The starting design was a 119-residue nanobody set against a largely helical face of a Gp16 family phage-associated protein from Oxalobacteraceae, which it met with all three CDRs and part of its framework. All structures and binding effects described here were computed by a predictive model, and none was measured at the bench.

Target sequence: MNLSQAAIDAVKQRFFEQGICIGDWARAHEFDAFLVYAVLSGRAKAKRGESHRIAVALGLKPPPELSNTKALQEALFLESDS

Starting nanobody: EVQLVESGGGLVQPGGSLRLSCAASGFTLGDYYMSWVRQAPGKGLEWVSYINGIIGTTNYADSVKGRFTISRDNSKNTLYLQMNSLRAEDTASYYCARINVNRYRADVWGQGTLVTVSS

Predicted structure:
Amino acid sequence: MNLSQAAIDAVKQRFFEQGICIGDWARAHEFDAFLVYAVLSGRAKAKRGESHRIAVALGLKPPPELSNTKALQEALFLESDS
Amino acid sequence: EVQLVESGGGLVQPGGSLRLSCAASGFTLGDYYMSWVRQAPGKGLEWVSYINGIIGTTNYADSVKGRFTISRDNSKNTLYLQMNSLRAEDTASYYCARINVNRYRADVWGQGTLVTVSS
Repeated sequence: MNLSQAAIDAVKQRFFEQGICIGDWARAHEFDAFLVYAVLSGRAKAKRGESHRIAVALGLKPPPELSNTKALQEALFLESDS
Repeated sequence: EVQLVESGGGLVQPGGSLRLSCAASGFTLGDYYMSWVRQAPGKGLEWVSYINGIIGTTNYADSVKGRFTISRDNSKNTLYLQMNSLRAEDTASYYCARINVNRYRADVWGQGTLVTVSS
């Protein structure tokens, strides 16, 4: 598992300080709340799939598409559903 | 009703400084990756910077590193871009965007604020 316990603890502290309910956060970001809890407990490996996206959203891993300027530009230029 | 509203653009001389603001409503800005994107006249969109919602990790395009600083004030639900040492090539409309990490795309855009760097 590549997730830092110090980074996980920092995320938990931020949730506590801001009064953020983890379940509400998960629903707002369209994640499975049980997987969010698994990532925050350190039990999820977060190597791929939804647990990886959860780890990226929490700031525990850099986004692979967003770590490259070109990939970020492509992600930001997806057609709007106007 | 989720909205982003940019402000703070204007005319500035080369070497000058400007701070852009992006006021968020309808969501908690500190929960999301937020990004600044710019579009020079007649050109495509260029990513400038992002900030991670929870931890606040930042990243920048090479063209602006060392000159621009992305930040936020969660008590005001507002994103900022401090632009220093401005150059003519920084002239663009600047947009803030909310990033949907689950879908890897911007899902909310502001209307933009124009920055003109000219002597």

Numbering runs sequentially along each chain and follows no antibody scheme. In CDR1, D31 and Y32 lay by target W25 and H29, while Y33 hydrogen-bonded to the backbone of target V56. CDR2 rested I54 against target V11, R14, F15 and L58. CDR3 covered the area around target R53, and framework residues met target L72, L76 and F77. Each trial was built on and compared with the best design so far, called the reference.

Trial 1 made the replacements N102S and R105W, and predicted binding worsened. Binder N102 had rested on target F31 and hydrogen-bonded to target R53, while binder R105 had leaned on target L78. The variant could not be placed reliably, so its contacts offered no explanation.

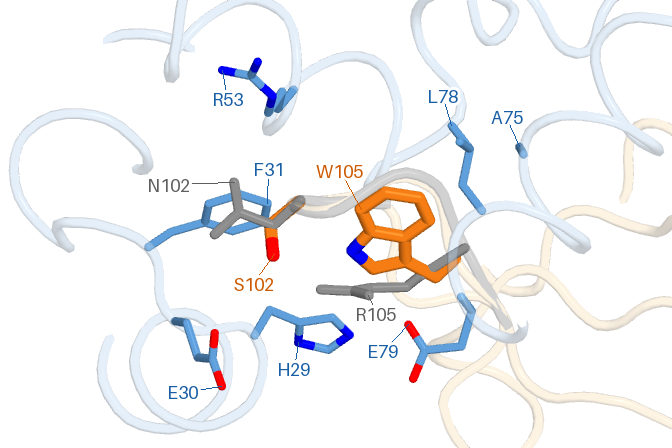
N102S and R105W near target F31, R53 and L78, with old side chains in gray, new ones in orange and target residues in blue. In every panel, a dashed line is a polar contact in that particular model; the discussion ignores those that don't recur across predictions.

In trial 2, the predicted outcome for N102R and Y104I, relative to the reference, was a wash. The arginine kept target F31, added E30 and bonded to R53 through a backbone hydrogen bond. The isoleucine gave up the tyrosine's hydrogen bond to target H52 and traded P64 for E65, staying against R53. Gains and losses may have cancelled, and neither replacement was kept.

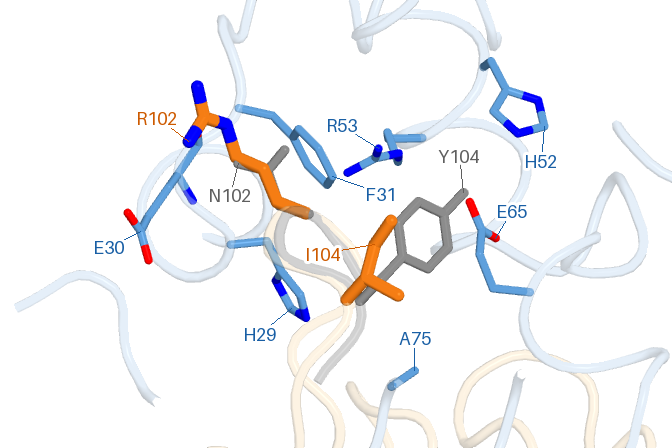
N102R and Y104I with target E30, F31, H52, R53 and E65.

All told, the I99M, N102V and R105K variant of trial 3 was predicted to bind more weakly. The original residues had engaged target L76, F31, R53 and L78, and the variant had no dependable placement. Valine cannot make a side-chain hydrogen bond as asparagine can, but its effect was not separable from the others.

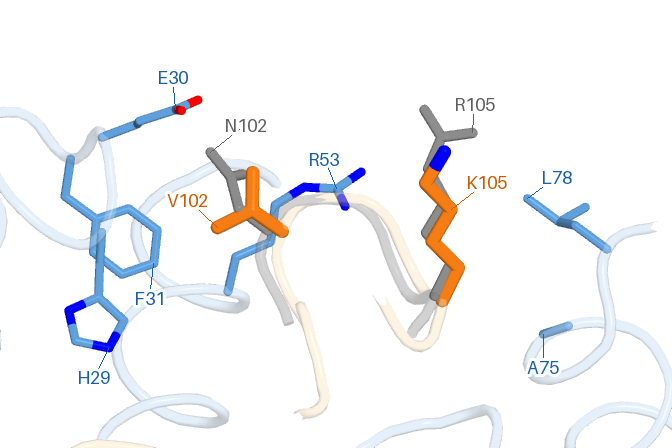
N102V and R105K beside target F31, R53 and L78.

For V101L and R105I in trial 4, computed binding was lower. Binder V101 had fitted against target V56 and A57, and binder R105 against target L78. Leucine may have been too bulky for the valine's place, though the modelled complex was too uncertain to show this.

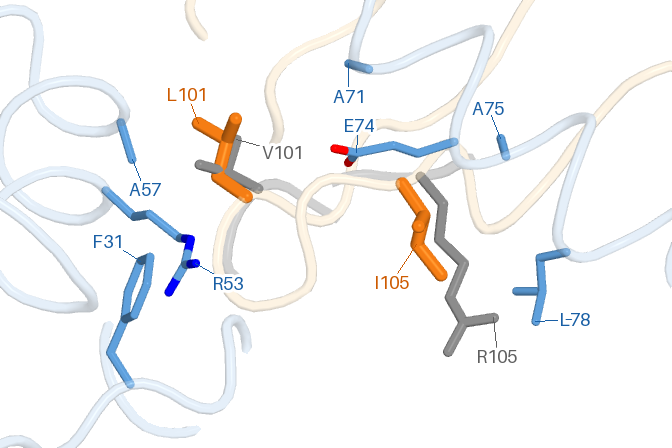
V101L and R105I with target R53, A57, A75 and L78.

In trial 5, the Y32Q, I54T and A106P variant was predicted to perform worse than the reference. The tyrosine had lain on target H29, the isoleucine had covered the patch around target F15, and the alanine had only grazed target A75 and L76. No trustworthy arrangement emerged. Lost nonpolar surface and a proline constraint on CDR3 were both possible causes.

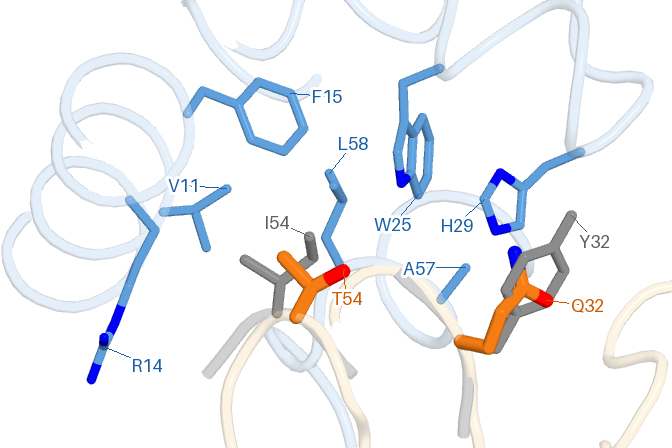
I54T and Y32Q, laid onto the earlier design's pose, near target V11, F15, H29 and L58.

The S35P, N52K and V101I variant of trial 6 was dropped, with weaker binding expected. Binder S35 had been at the edge of target L76, binder N52 had skimmed target V56 through G59, and binder V101 had sat on target V56 and A57. The new contacts could not be established. Proline might have disturbed the nanobody's strand, or either larger side chain might have lacked room.

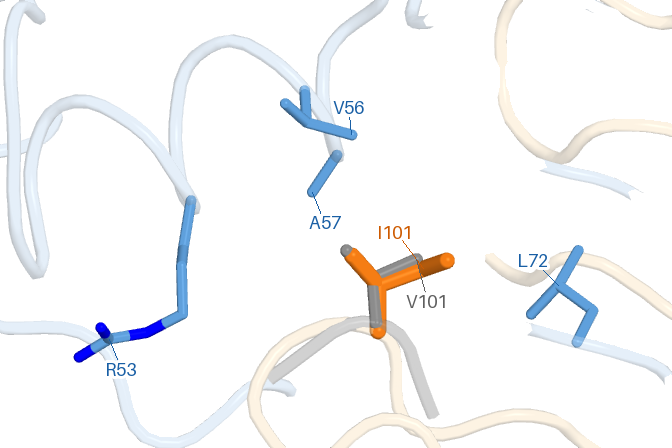
V101I among target R53, V56, A57 and L72.

Trial 7 tested I54M alone, and predicted binding held. Methionine retained target R14, F15 and L58, lost V11 and gained a backbone hydrogen bond to R14. This mostly nonpolar patch seemed to accept more than one hydrophobic shape. The starting design remained the reference.

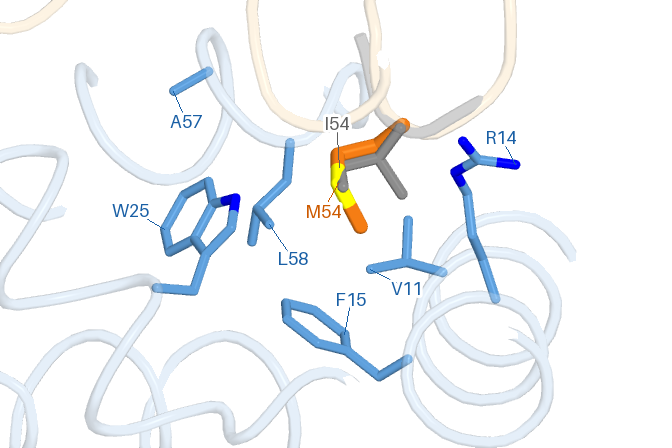
I54M against target V11, R14, F15 and L58.

In trial 8, the predicted outcome for Y33W, I54L and A106Y was a gain over the reference. Tryptophan preserved the hydrogen bond to the backbone of target V56 and the contact with P63, while its packing moved from V56 and A57 to G59. Leucine kept only target R14 and F15. Where alanine had hardly reached the target, tyrosine lay against target L66 and L72.

The nanobody also shifted, bringing its L45 onto target L72 and L76 and its I99 onto target L66. Better burial of these leucines was a plausible cause, although this trial could not divide the credit. All three replacements entered the new reference.

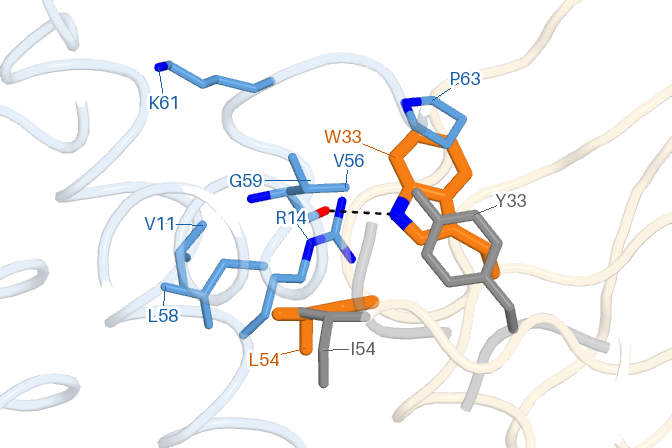
I54L and Y33W with target R14, V56, G59 and P63.

Overall, the N102E, Y104M and Y106L variant of trial 9 was predicted to bind far more weakly. The replaced residues had together covered target F31, R53, P64, L66 and L72, and the variant found no convincing position. Glutamate may have been repelled by nearby target E30, with the loss of both aromatic rings adding to the cost.

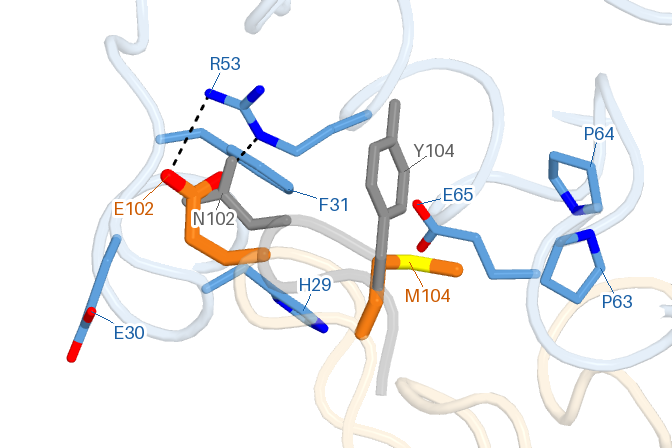
N102E and Y104M near target E30, F31, R53 and P64.

For Y106L alone, in trial 10, modelled binding was lower. Leucine touched target L76 instead of L66 and L72, and binder L45 lost target L72 while picking up F77. The result suggested that the tyrosine's long, flat side chain spanned the two target leucines in a way that leucine could not. Y106 stayed.

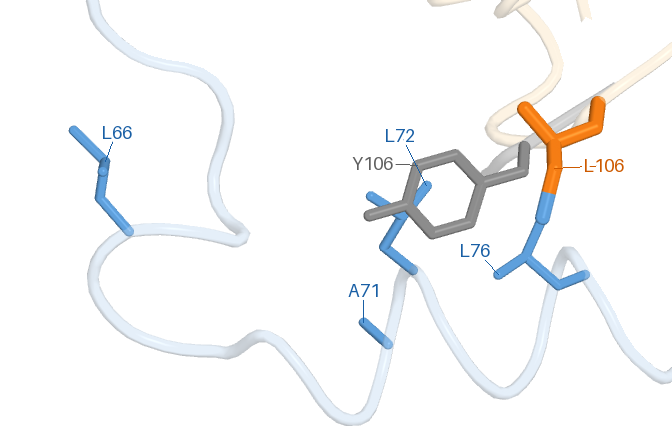
Y106L among target L66, A71, L72 and L76.

In trial 11, the Y50W, I55L and N102S variant was predicted to perform on par with the reference. Tryptophan lay on target P63 as tyrosine had, and leucine added target A10 to V11 and G59. Serine kept target F31 and made hydrogen bonds involving backbone atoms with target H29 and R53, so it appeared able to stand in for asparagine here. None of these was carried forward.

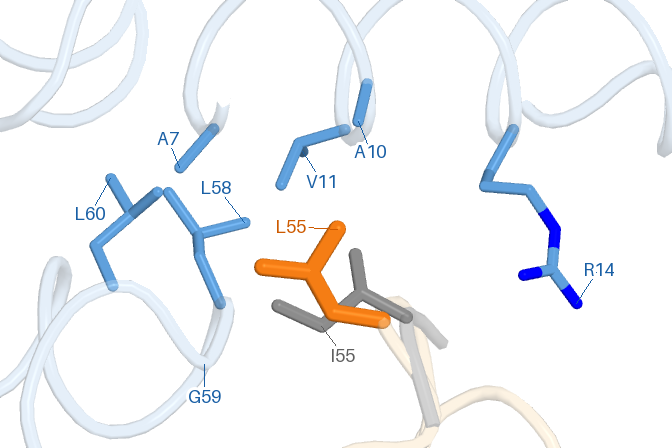
I55L beside target A10, V11 and G59.

The Y32D, L54V and N102G variant of trial 12 was set aside, as predicted binding fell. Aspartate lost the tyrosine's contact with target H29, and glycine let go of target F31 and only brushed R53. Valine packed against target V11 and L58 in place of R14 and F15. New hydrogen bonds to target R14, W25 and G59 apparently did not make up for the thinner cover around H29 and F31.

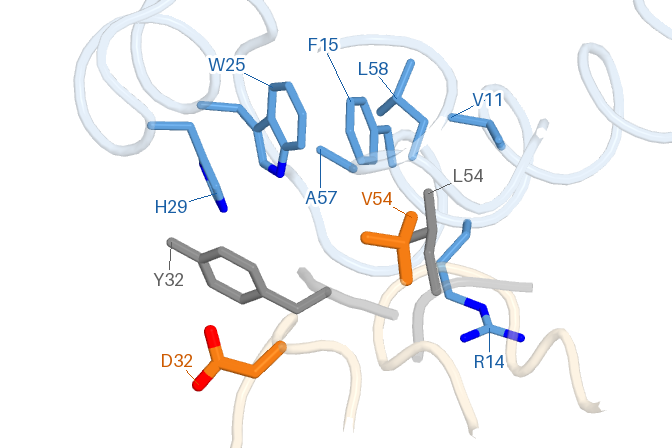
L54V and Y32D with target V11, R14, F15, H29 and L58.

Trial 13 introduced L54I and Y104H, and predicted binding held. Isoleucine added target V11, W25 and L58 to R14 and F15, along with a backbone hydrogen bond to R14. Histidine made only glancing contact, where tyrosine had pressed on target R53 and P64. The two effects may have offset each other, or both may have been small. The reference was unchanged.

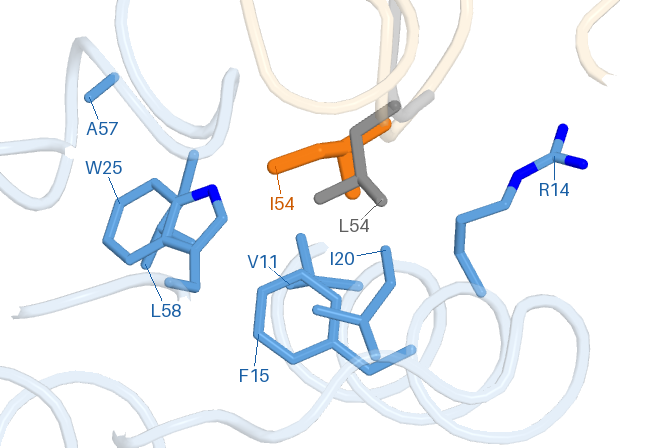
L54I against target V11, R14, F15, W25 and L58.

In trial 14, the computed outcome for Y104E and V108A was a gain. Glutamate kept target P64 but no longer packed against R53, and binder I99 also reached target P64. Binder position 108 had no consistent target contact before or after. A negative charge near target R53 might have helped, but no salt bridge appeared and the contacts did not clearly explain the gain. Both replacements joined the reference.

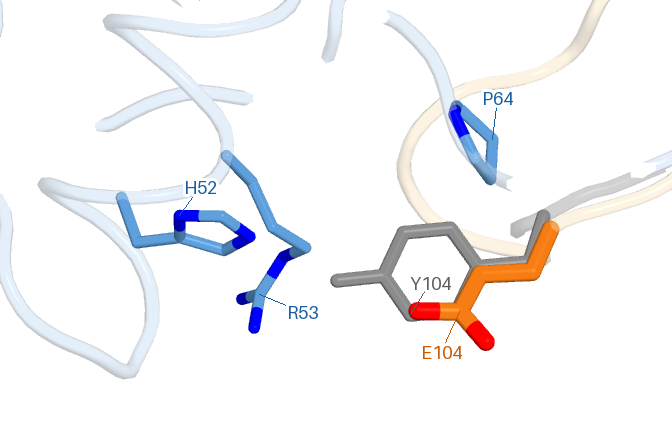
Y104E near target H52, R53 and P64.

All told, the T57S variant of trial 15 was predicted to bind about as well as the reference. Threonine and serine each just grazed target G59, so the lost methyl group probably contributed little. Threonine was retained.

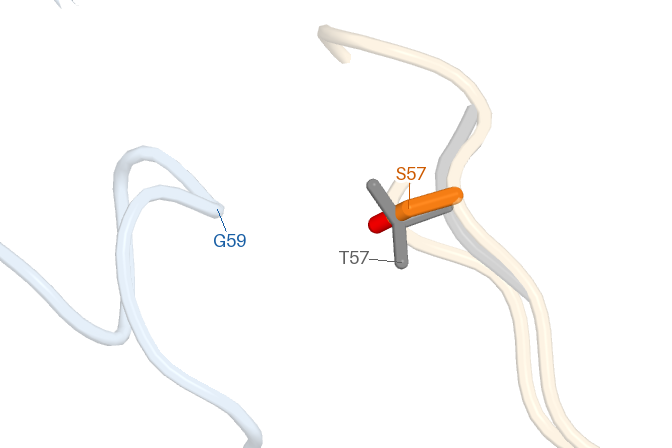
T57S beside target G59.

For D31G in trial 16, predicted binding was much higher. Aspartate had rested against target W25, with a backbone hydrogen bond to H29, whereas glycine made backbone hydrogen bonds to both. Binder T28 also settled on target I20, and binder L54 and N74 formed hydrogen bonds to target Q18. Removing the charged side chain probably let CDR1 and its neighbours draw closer. The replacement was kept.

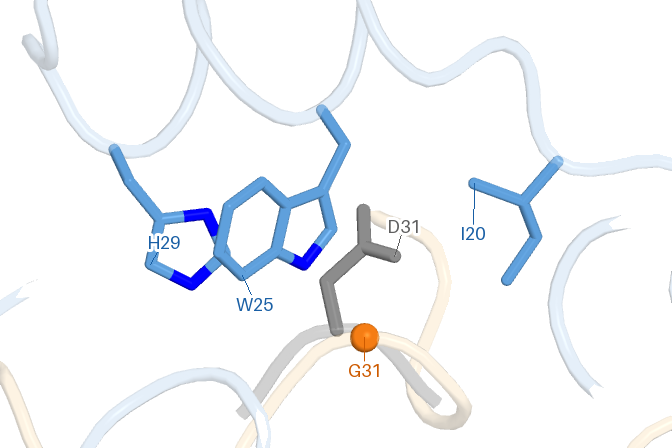
D31G with target I20, W25 and H29.

The best design overall came from trial 16. It carried D31G, Y33W, I54L, Y104E, A106Y and V108A, had a confidently modelled interface, and was predicted to bind far better than the start.

Final nanobody: EVQLVESGGGLVQPGGSLRLSCAASGFTLGGYWMSWVRQAPGKGLEWVSYINGLIGTTNYADSVKGRFTISRDNSKNTLYLQMNSLRAEDTASYYCARINVNRERYDAWGQGTLVTVSS

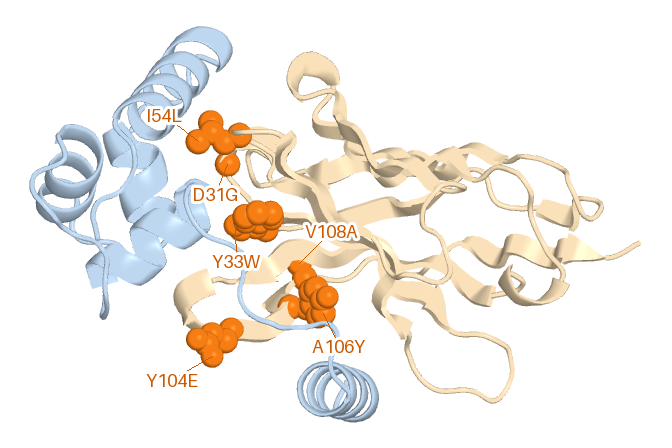
The whole final complex, with the target in pale blue, the binder in pale orange and side chains that differ from the start as orange spheres.

The predictions most clearly favored glycine over aspartate at binder position 31, where the backbone met target W25 and H29, and tyrosine over leucine at 106, beside target L66. Single replacements supported both. Binder position 54 suited a sizeable hydrophobic residue against target R14 and F15, with leucine, isoleucine and methionine all accommodated. Position 102 accepted asparagine, serine or arginine in designs that kept it on target F31 and hydrogen-bonded to R53. Binder Y32 on target H29, binder V101 on target V56 and A57, and framework L45 on target L72 and L76 supplied further packing. Binder W33, E104 and A108 belonged to improved designs but were never tested alone.

The predictions disfavored variants with a nonaromatic polar residue at binder position 32, a smaller residue at 54, a larger one at 101, valine, glutamate or glycine at 102, proline at 35 or 106, or a replacement of R105. Each of these came with other changes, so they remained tentative things to avoid. Broadly, the modelled target favored a close backbone approach at its W25, polar partners around its R53, and hydrophobic cover over its F15 and the leucines from L66 to L76.